The target was a response regulator receiver domain-containing protein from Flavobacterium.

Target sequence: MKNIYFADDDPDDREIFAEIFYEMFPLAGLRLFENGKALMEALSVKPDPLPDLILLDLQMPLKDGFECLKEIRSCSEDIKDIRVIIFSTSGNPRTMERAFGMGADFYAVKPVSYSDLKFLIRRVMEIDWKDPHAGHGFLLS

Starting binder sequence: NPNGWSPRDHMRRRKFAKALLRKAKRRLAGDGGLQRRVVPRFEELIAAEDFEAAERLYVAVRAL

This is the structural model for those sequences.
Amino acid sequence: MKNIYFADDDPDDREIFAEIFYEMFPLAGLRLFENGKALMEALSVKPDPLPDLILLDLQMPLKDGFECLKEIRSCSEDIKDIRVIIFSTSGNPRTMERAFGMGADFYAVKPVSYSDLKFLIRRVMEIDWKDPHAGHGFLLS
Amino acid sequence: NPNGWSPRDHMRRRKFAKALLRKAKRRLAGDGGLQRRVVPRFEELIAAEDFEAAERLYVAVRAL
């Protein structure tokens, strides 16, 4: 069973993601966070189990996605190795390069259509983390 | 169902389009004139169940 953390400050993005996610993967776990501070507080208690994957928005109040990524990669061995996918409206190559350099595993641009979002969620859940880049570049599409 | 969508999928597409409308309102909060032009257009498209056109309208809003 996959256990996903999703941090995003937009309540509509959280609601729509969760609804599609649970329909497609009713047995998987999903925990939602409305900002980076809430995400990092949840990780600081060293939850058991840890999430298998964090989907991380870049622009959030209180603590942004780059600050979260930096903190995660600076944590203890268990937390620093959690898989992180940046999930951002920005398709800017410099933003993607920065995310890559800071240790994100993948970058996904938030789709604007229902069908593209559903397809992206399936792609994310199909990643084989034993060989994650087999058939995938850094930009998930 | 003009696109052959299931009833459940159709309801989810409506919900998605309404979420895009809320996001558009927040994005345009500083421009009441543009908001007054864009919001009724979204509402018309949602009422007509032209969810793909609502998505295209949101693309235009996001580019602003």
């Amino acid at each position: 069973m996959k256990n996903i953390y999703f941090a995003d400050d937009d309540p509509d993005d959280r609601e729509i993601f969760a609804e599609i996610f649970y329909e497609m993967f009713p047995l998987a776990g999903l925990r939602l966070f409305e900002n980076g501070k809430a995400l990092m507080e949840a990780l600081s208690v060293k939850p058991d189990p840890l999430p298998d994957l964090i989907l991380l928005d870049l622009q959030m109040p209180l603590k942004d996605g780059f600050e979260c990524l930096k903190e995660i990669r600076s944590c203890s061995e268990d937390i620093k190795d959690i898989r992180v996918i940046i999930f951002s409206t920005s398709g800017n190559p410099r933003t993607m390069e920065r995310a890559f350099g800071m240790g994100a595993d993948f970058y996904a641009v938030k789709p604007v259509s229902y069908s593209d979002l559903k397809f992206l969620i399936r792609r994310v859940m199909e990643i084989d983390w034993k060989d994650p880049h087999a058939g995938h570049g850094f930009l998930l599409s | 169902n003009p696109n052959g969508w299931s009833p459940r999928d159709h309801m989810r597409r409506r919900k998605f389009a309404k979420a895009l409308l809320r996001k558009a309102k927040r994005r345009l909060a500083g421009d009441g004139g543009l908001q007054r032009r864009v919001v009724p257009r979204f509402e018309e498209l949602i009422a007509a169940e032209d969810f793909e056109a609502a998505e295209r309208l949101y693309v235009a809003v996001r580019a602003l």

All structures and effects on binding described here were predicted by computer, not measured.

## Trial 1: positions 13 and 23

The replacements R13→L + K23→M, both in the binder's first helix, were predicted to impair binding relative to the starting design, which remained the reference, or best design so far. L13 still lay against target Y114 but lost arginine's hydrogen bond to S115. M23 touched target D10 and D12 but, being uncharged, could not keep lysine's salt bridges to D10 and D13. Binder R22 also lost its bridge to target E15. These polar losses probably mattered, although neither replacement was tested alone.

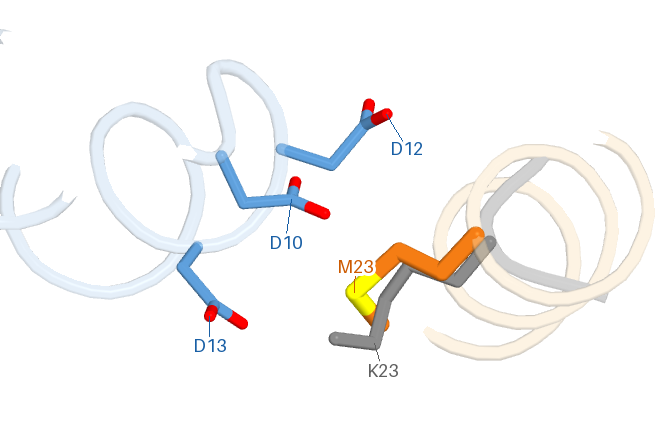
K23→M is shown with the old side chain in gray, the new one in orange, and target D10, D12 and D13 in blue. The close-ups each come from a single predicted structure, whose polar contacts are dashed; the discussion ignores those that don't recur across predictions.

## Trial 2: positions 23 and 62

K23→H + R62→Y was predicted to impair binding severely. The variant could not be placed reliably on the target, so its contacts were unknown. Histidine is shorter than lysine and mostly neutral, making it a plausible misfit beside target D10 and D13. Binder R62, in helix 3, had only grazed the target, but its replacement may also have contributed.

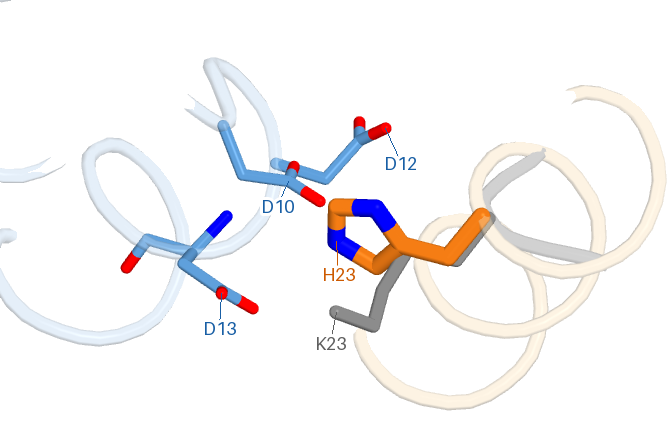
K23→H is overlaid on the reference pose beside target D10, D12 and D13.

## Trial 3: positions 12, 19 and 20

Together, R12→A + A19→L + L20→Y were predicted to be very harmful, and no dependable pose emerged. In the reference, binder R12 contacted target E23 and Y114, A19 sat against target D12 and I16, and L20 brushed target V112. Removing bulk at one site and adding it at two others may have spoiled the fit of helix 1.

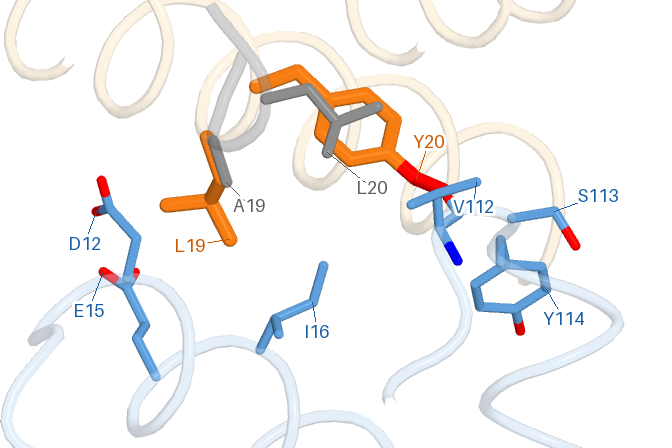
A19→L + L20→Y is shown near target D12, E15, I16 and V112 to Y114.

## Trial 4: position 9

On its own, D9→I was predicted to be harmless but no improvement, so the reference stood. The helix 1 aspartate had hydrogen-bonded to target Y114, whereas isoleucine made no lasting contact. The bond from binder R13 to target S115 disappeared too, suggesting that both hydrogen bonds were dispensable.

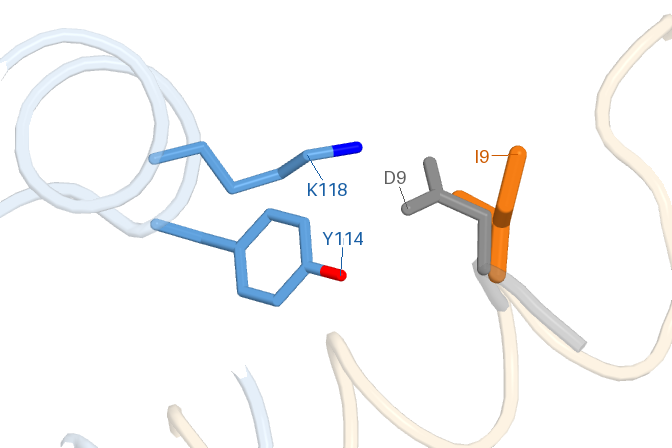
D9→I is shown with target Y114 and K118.

## Trial 5: position 55

Binding was predicted to be essentially unchanged by E55→S, which was not retained. From helix 3, glutamate had rested on target S113 and hydrogen-bonded to the backbone of Y114. The shorter serine instead touched target V112 and bonded to its backbone, while binder F16 gained contact with target L117. One backbone bond apparently substituted for the other.

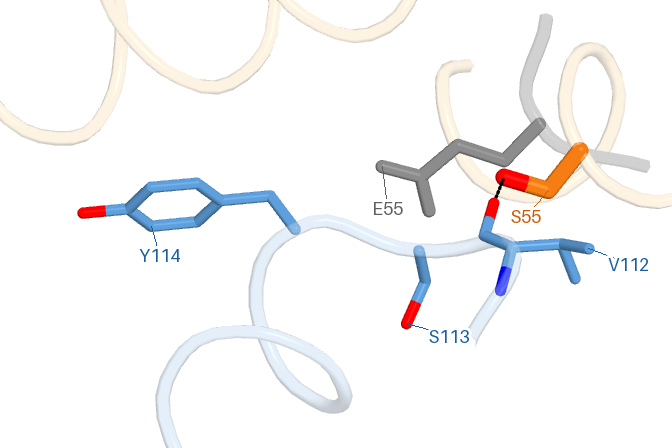
E55→S appears beside target V112, S113 and Y114.

## Trial 6: positions 9, 13 and 26

The combination D9→I + R13→H + R26→N was predicted to be neutral and was set aside. I9 and H13 lacked the earlier hydrogen bonds, though H13 still leaned on target Y114. N26 lost arginine's salt bridges to target D10 and D12, and binder A19 and R22 also shed contacts. Either these interactions contributed little, or they were offset as binder K15 paired with target E15 and binder F16 reached target L117.

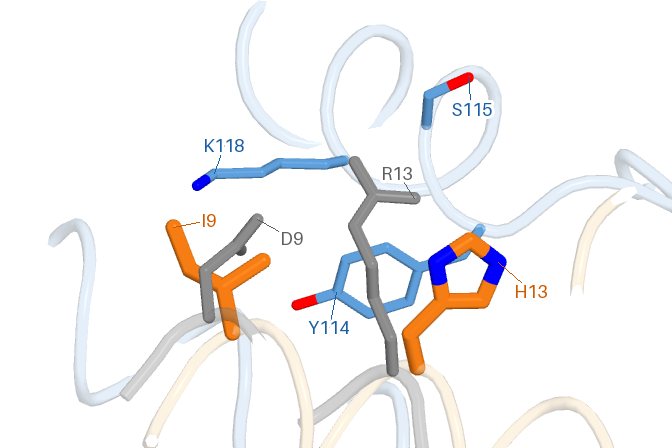
R13→H + D9→I is shown with target Y114, S115 and K118.

## Trial 7: positions 8, 15 and 23

R8→E + K15→G + K23→M was predicted to impair binding greatly, leaving the binder's placement uncertain. Binder K15 had formed a salt bridge with target E19, K23 had paired with target D10 and D13, and R8 had lain near target E23. All three replacements thus removed positive charge facing an acidic surface, a likely source of harm. Glycine may also have destabilized helix 1.

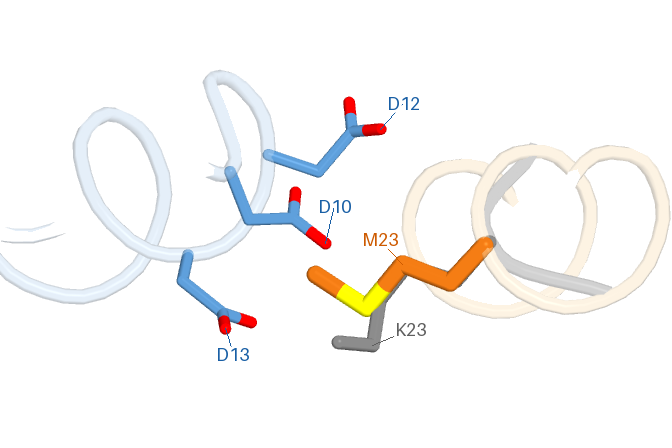
K23→M is superimposed on the reference pose near target D10, D12 and D13.

## Trial 8: positions 8 and 9

With R8→N + D9→L, predicted binding stayed about the same, and the reference was kept. N8 gave up a marginal contact with target E23, and L9 packed against target Y114 instead of hydrogen-bonding to it. Binder R12 gained a bond to that tyrosine, while R13 lost its bond to target S115. This end of helix 1 seemed to accept varied chemistry.

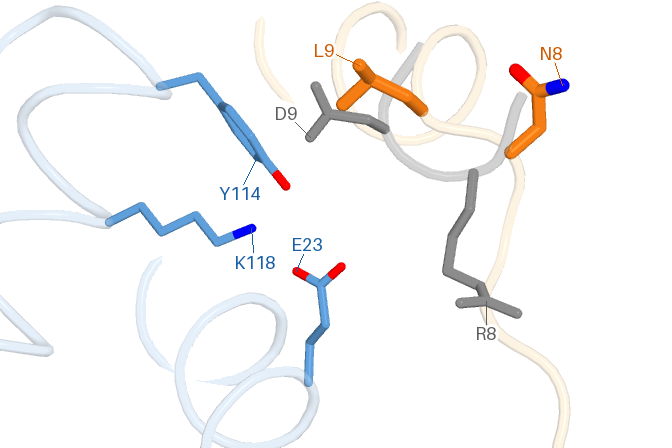
D9→L + R8→N appears with target E23, Y114 and K118.

## Trial 9: positions 9, 16 and 23

The replacements D9→T + F16→M + K23→L were predicted to be strongly harmful. No reliable complex was obtained. Binder F16 had nestled among target I16, V112, S113 and Y114, where flexible methionine may have been a poor substitute for a flat ring. However, L23 also lacked the charge needed to pair with the target aspartates, so the cause remained unresolved.

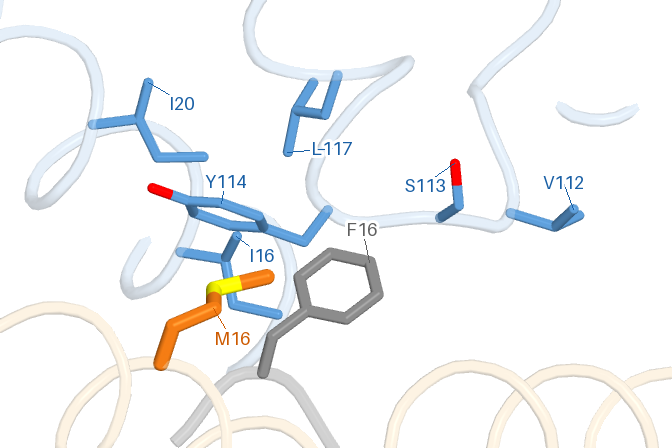
F16→M is shown among target I16, I20, V112, S113, Y114 and L117.

## Trial 10: positions 9, 12 and 23

D9→W + R12→I + K23→H was predicted to impair binding sharply, and the new contacts could not be established. Losing the lysine that paired with target D10 and D13 was again a plausible cause. The bulky tryptophan and the β-branched isoleucine, both replacing residues that contacted target Y114, may have added to the difficulty.

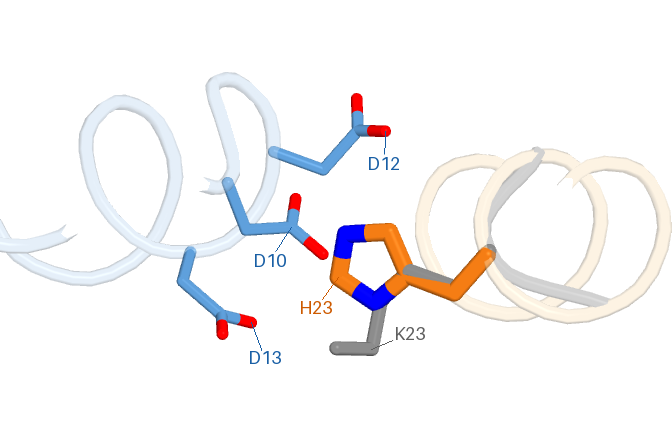
K23→H is laid onto the reference pose with target D10, D12 and D13.

## Trial 11: positions 12, 13 and 55

Combining R12→L + R13→P + E55→V was predicted to be highly harmful and gave no trustworthy pose. All three original residues had contacted target Y114. Proline lacks the backbone NH that a helix uses for hydrogen bonding and may have distorted helix 1, while valine's side chain could not reproduce glutamate's bond to the target backbone.

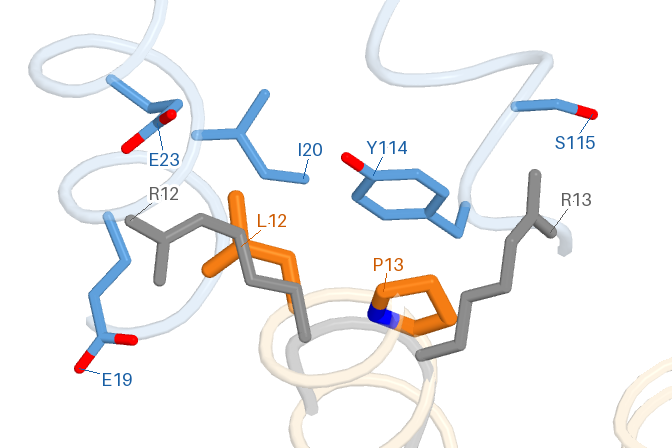
R12→L + R13→P is shown near target E19, I20, E23, Y114 and S115.

## Trial 12: position 55

The single replacement E55→M was predicted to impair binding. Methionine lay against target V112 but lost the contact with S113 and the hydrogen bond to the Y114 backbone. A new salt bridge between binder R8 and target E23 did not make up the difference. Comparison with serine in trial 5 suggested that packing alone was insufficient here without a backbone bond.

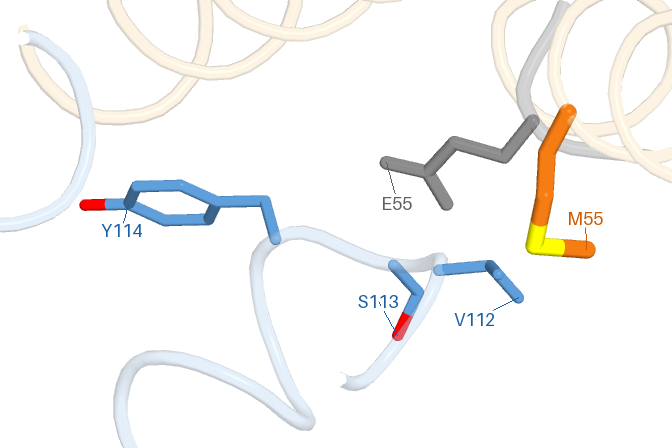
E55→M is shown beside target V112, S113 and Y114.

## Trial 13: position 19

A19→Y was predicted to improve binding, and this variant became the reference. Alanine had touched target D12 and I16 from helix 1. Tyrosine kept both contacts and extended to target D13, packing against it and forming a hydrogen bond. A large ring tipped with a hydroxyl apparently suited this boundary between nonpolar and acidic surface. Binder R8 also settled against target E23, although R22 lost its bridge to target E15 and K23 its packing against target D12.

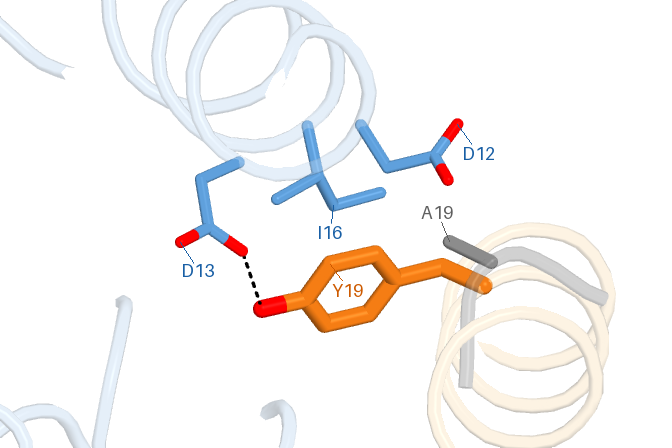
A19→Y is shown with target D12, D13 and I16.

## Trial 14: position 55

Made in the reference carrying Y19, E55→Q was predicted to be harmful. Glutamine touched target V112 and S113 but made no bond to the Y114 backbone, and binder D9 also lost its hydrogen bond to that residue. Similar size and polarity were seemingly not enough: the favored residues, glutamate and serine, had each actually formed a backbone bond in the model.

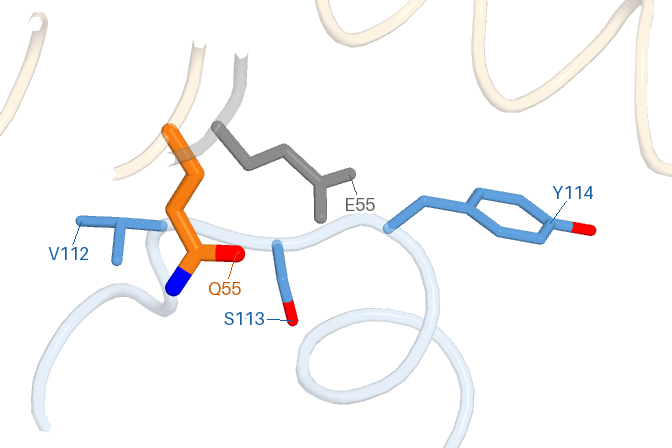
E55→Q appears next to target V112, S113 and Y114.

## Trial 15: position 58

In helix 3, Y58→L was predicted to impair binding. Both side chains rested on target V112, and binder R62 gained contact there as well, so the contacts did not explain the result. The broader aromatic ring may simply have covered this loop residue better.

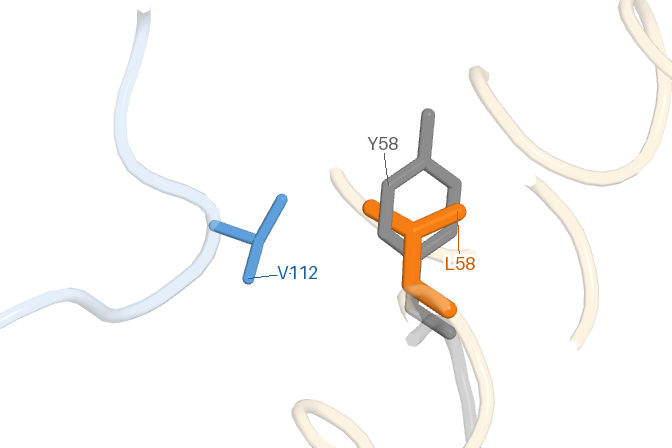
Y58→L is shown against target V112.

## Trial 16: positions 16 and 62

F16→D + R62→E was predicted to be severely harmful, with no well-defined complex. In the reference, binder F16 contacted target I16, V112, S113, Y114 and L117, whereas R62 only skimmed the surface. Aspartate probably fitted poorly because it removed the ring and brought charge to a largely nonpolar site. Both replacements also made the binder more negative opposite an acidic surface.

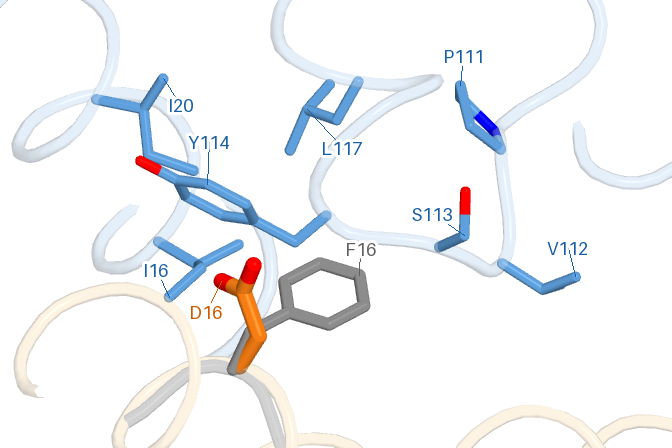
F16→D is overlaid on the reference pose among target I16, I20, P111 to Y114, and L117.

## Trial 17: positions 9 and 12

The pair D9→E + R12→M was predicted to improve binding greatly and joined Y19 in the reference. E9 still packed against target Y114, but without the hydrogen bond to it or the salt bridge to target K118 that D9 had made in the preceding reference. M12 gave up salt bridges to target E19 and E23 and lay against E19, I20 and Y114. Its flexible, unbranched side chain may have suited the nonpolar surface around target I20, but neither replacement could be credited alone.

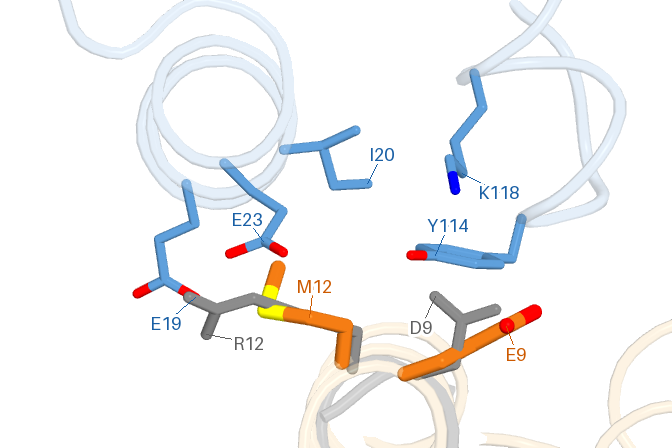
R12→M + D9→E is shown with target E19, I20, E23, Y114 and K118.

## Trial 18: positions 8, 10 and 40

R8→T + H10→V + P40→A was predicted to be helpful, and all three replacements were carried forward. T8 still touched target E23 but lost arginine's salt bridge, and binder positions 10 and 40 had no persistent target contact before or after. The contacts therefore offered no explanation. Replacing proline with alanine might have steadied helix 2, but this was not tested separately.

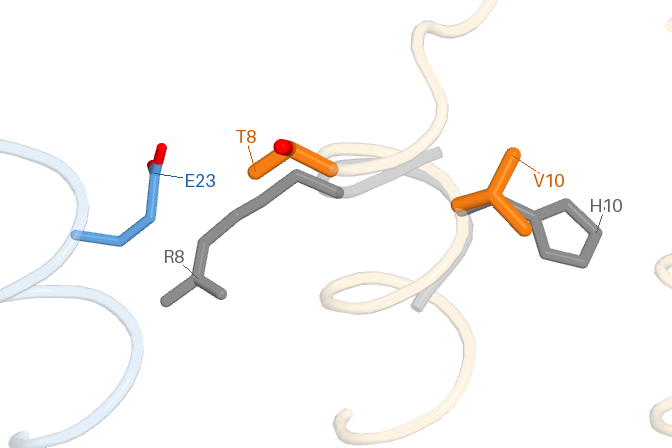
R8→T + H10→V appears with target E23.

## Trial 19: position 26

R26→K was predicted to leave binding about the same, so arginine was retained. Lysine formed the same salt bridges from helix 1 to target D10 and D12, as expected for another long, positively charged side chain.

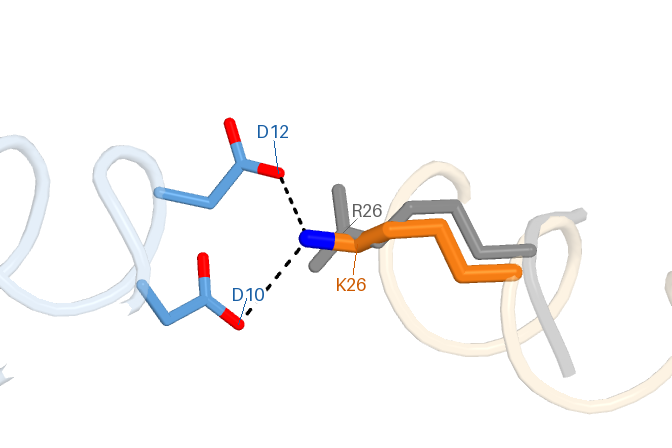
R26→K is shown beside target D10 and D12.

## What the predictions favored

The best design was that of trial 18. It carried R8→T + D9→E + H10→V + R12→M + A19→Y + P40→A, had a confidently modelled interface, and was predicted to bind far better than the starting design.

Final binder sequence: NPNGWSPTEVMMRRKFAKYLLRKAKRRLAGDGGLQRRVVARFEELIAAEDFEAAERLYVAVRAL

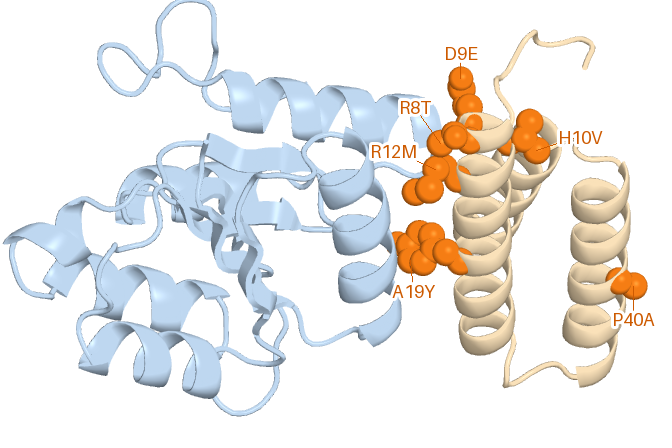
The final complex is shown with the target in pale blue, the binder in pale orange, and side chains that differ from the start as orange spheres.

The predictions favored a nonpolar center on binder helix 1, with F16 between target I16 and the stretch around Y114, and M12, introduced together with E9, reaching target I20. Beside this center, binder Y19 combined packing with a hydrogen bond to target D13 and was the only replacement predicted to help in isolation. Positive side chains matched the surrounding acids: binder K15 faced target E19, and binder R22, K23 and R26 faced the target's D10, D12 and D13 cluster. On helix 3, the preference was for tyrosine over leucine at position 58 and for a residue at 55 that bonded to the target backbone.

Binder positions 8, 9 and 26 tolerated some variety. In contrast, every variant lacking F16 or K23 was predicted to bind worse, although each carried other replacements too. The predictions thus argued against removing the central ring, stripping positive charge opposite the acidic patches, or losing the backbone bond at position 55, and more tentatively against putting proline or glycine within helix 1.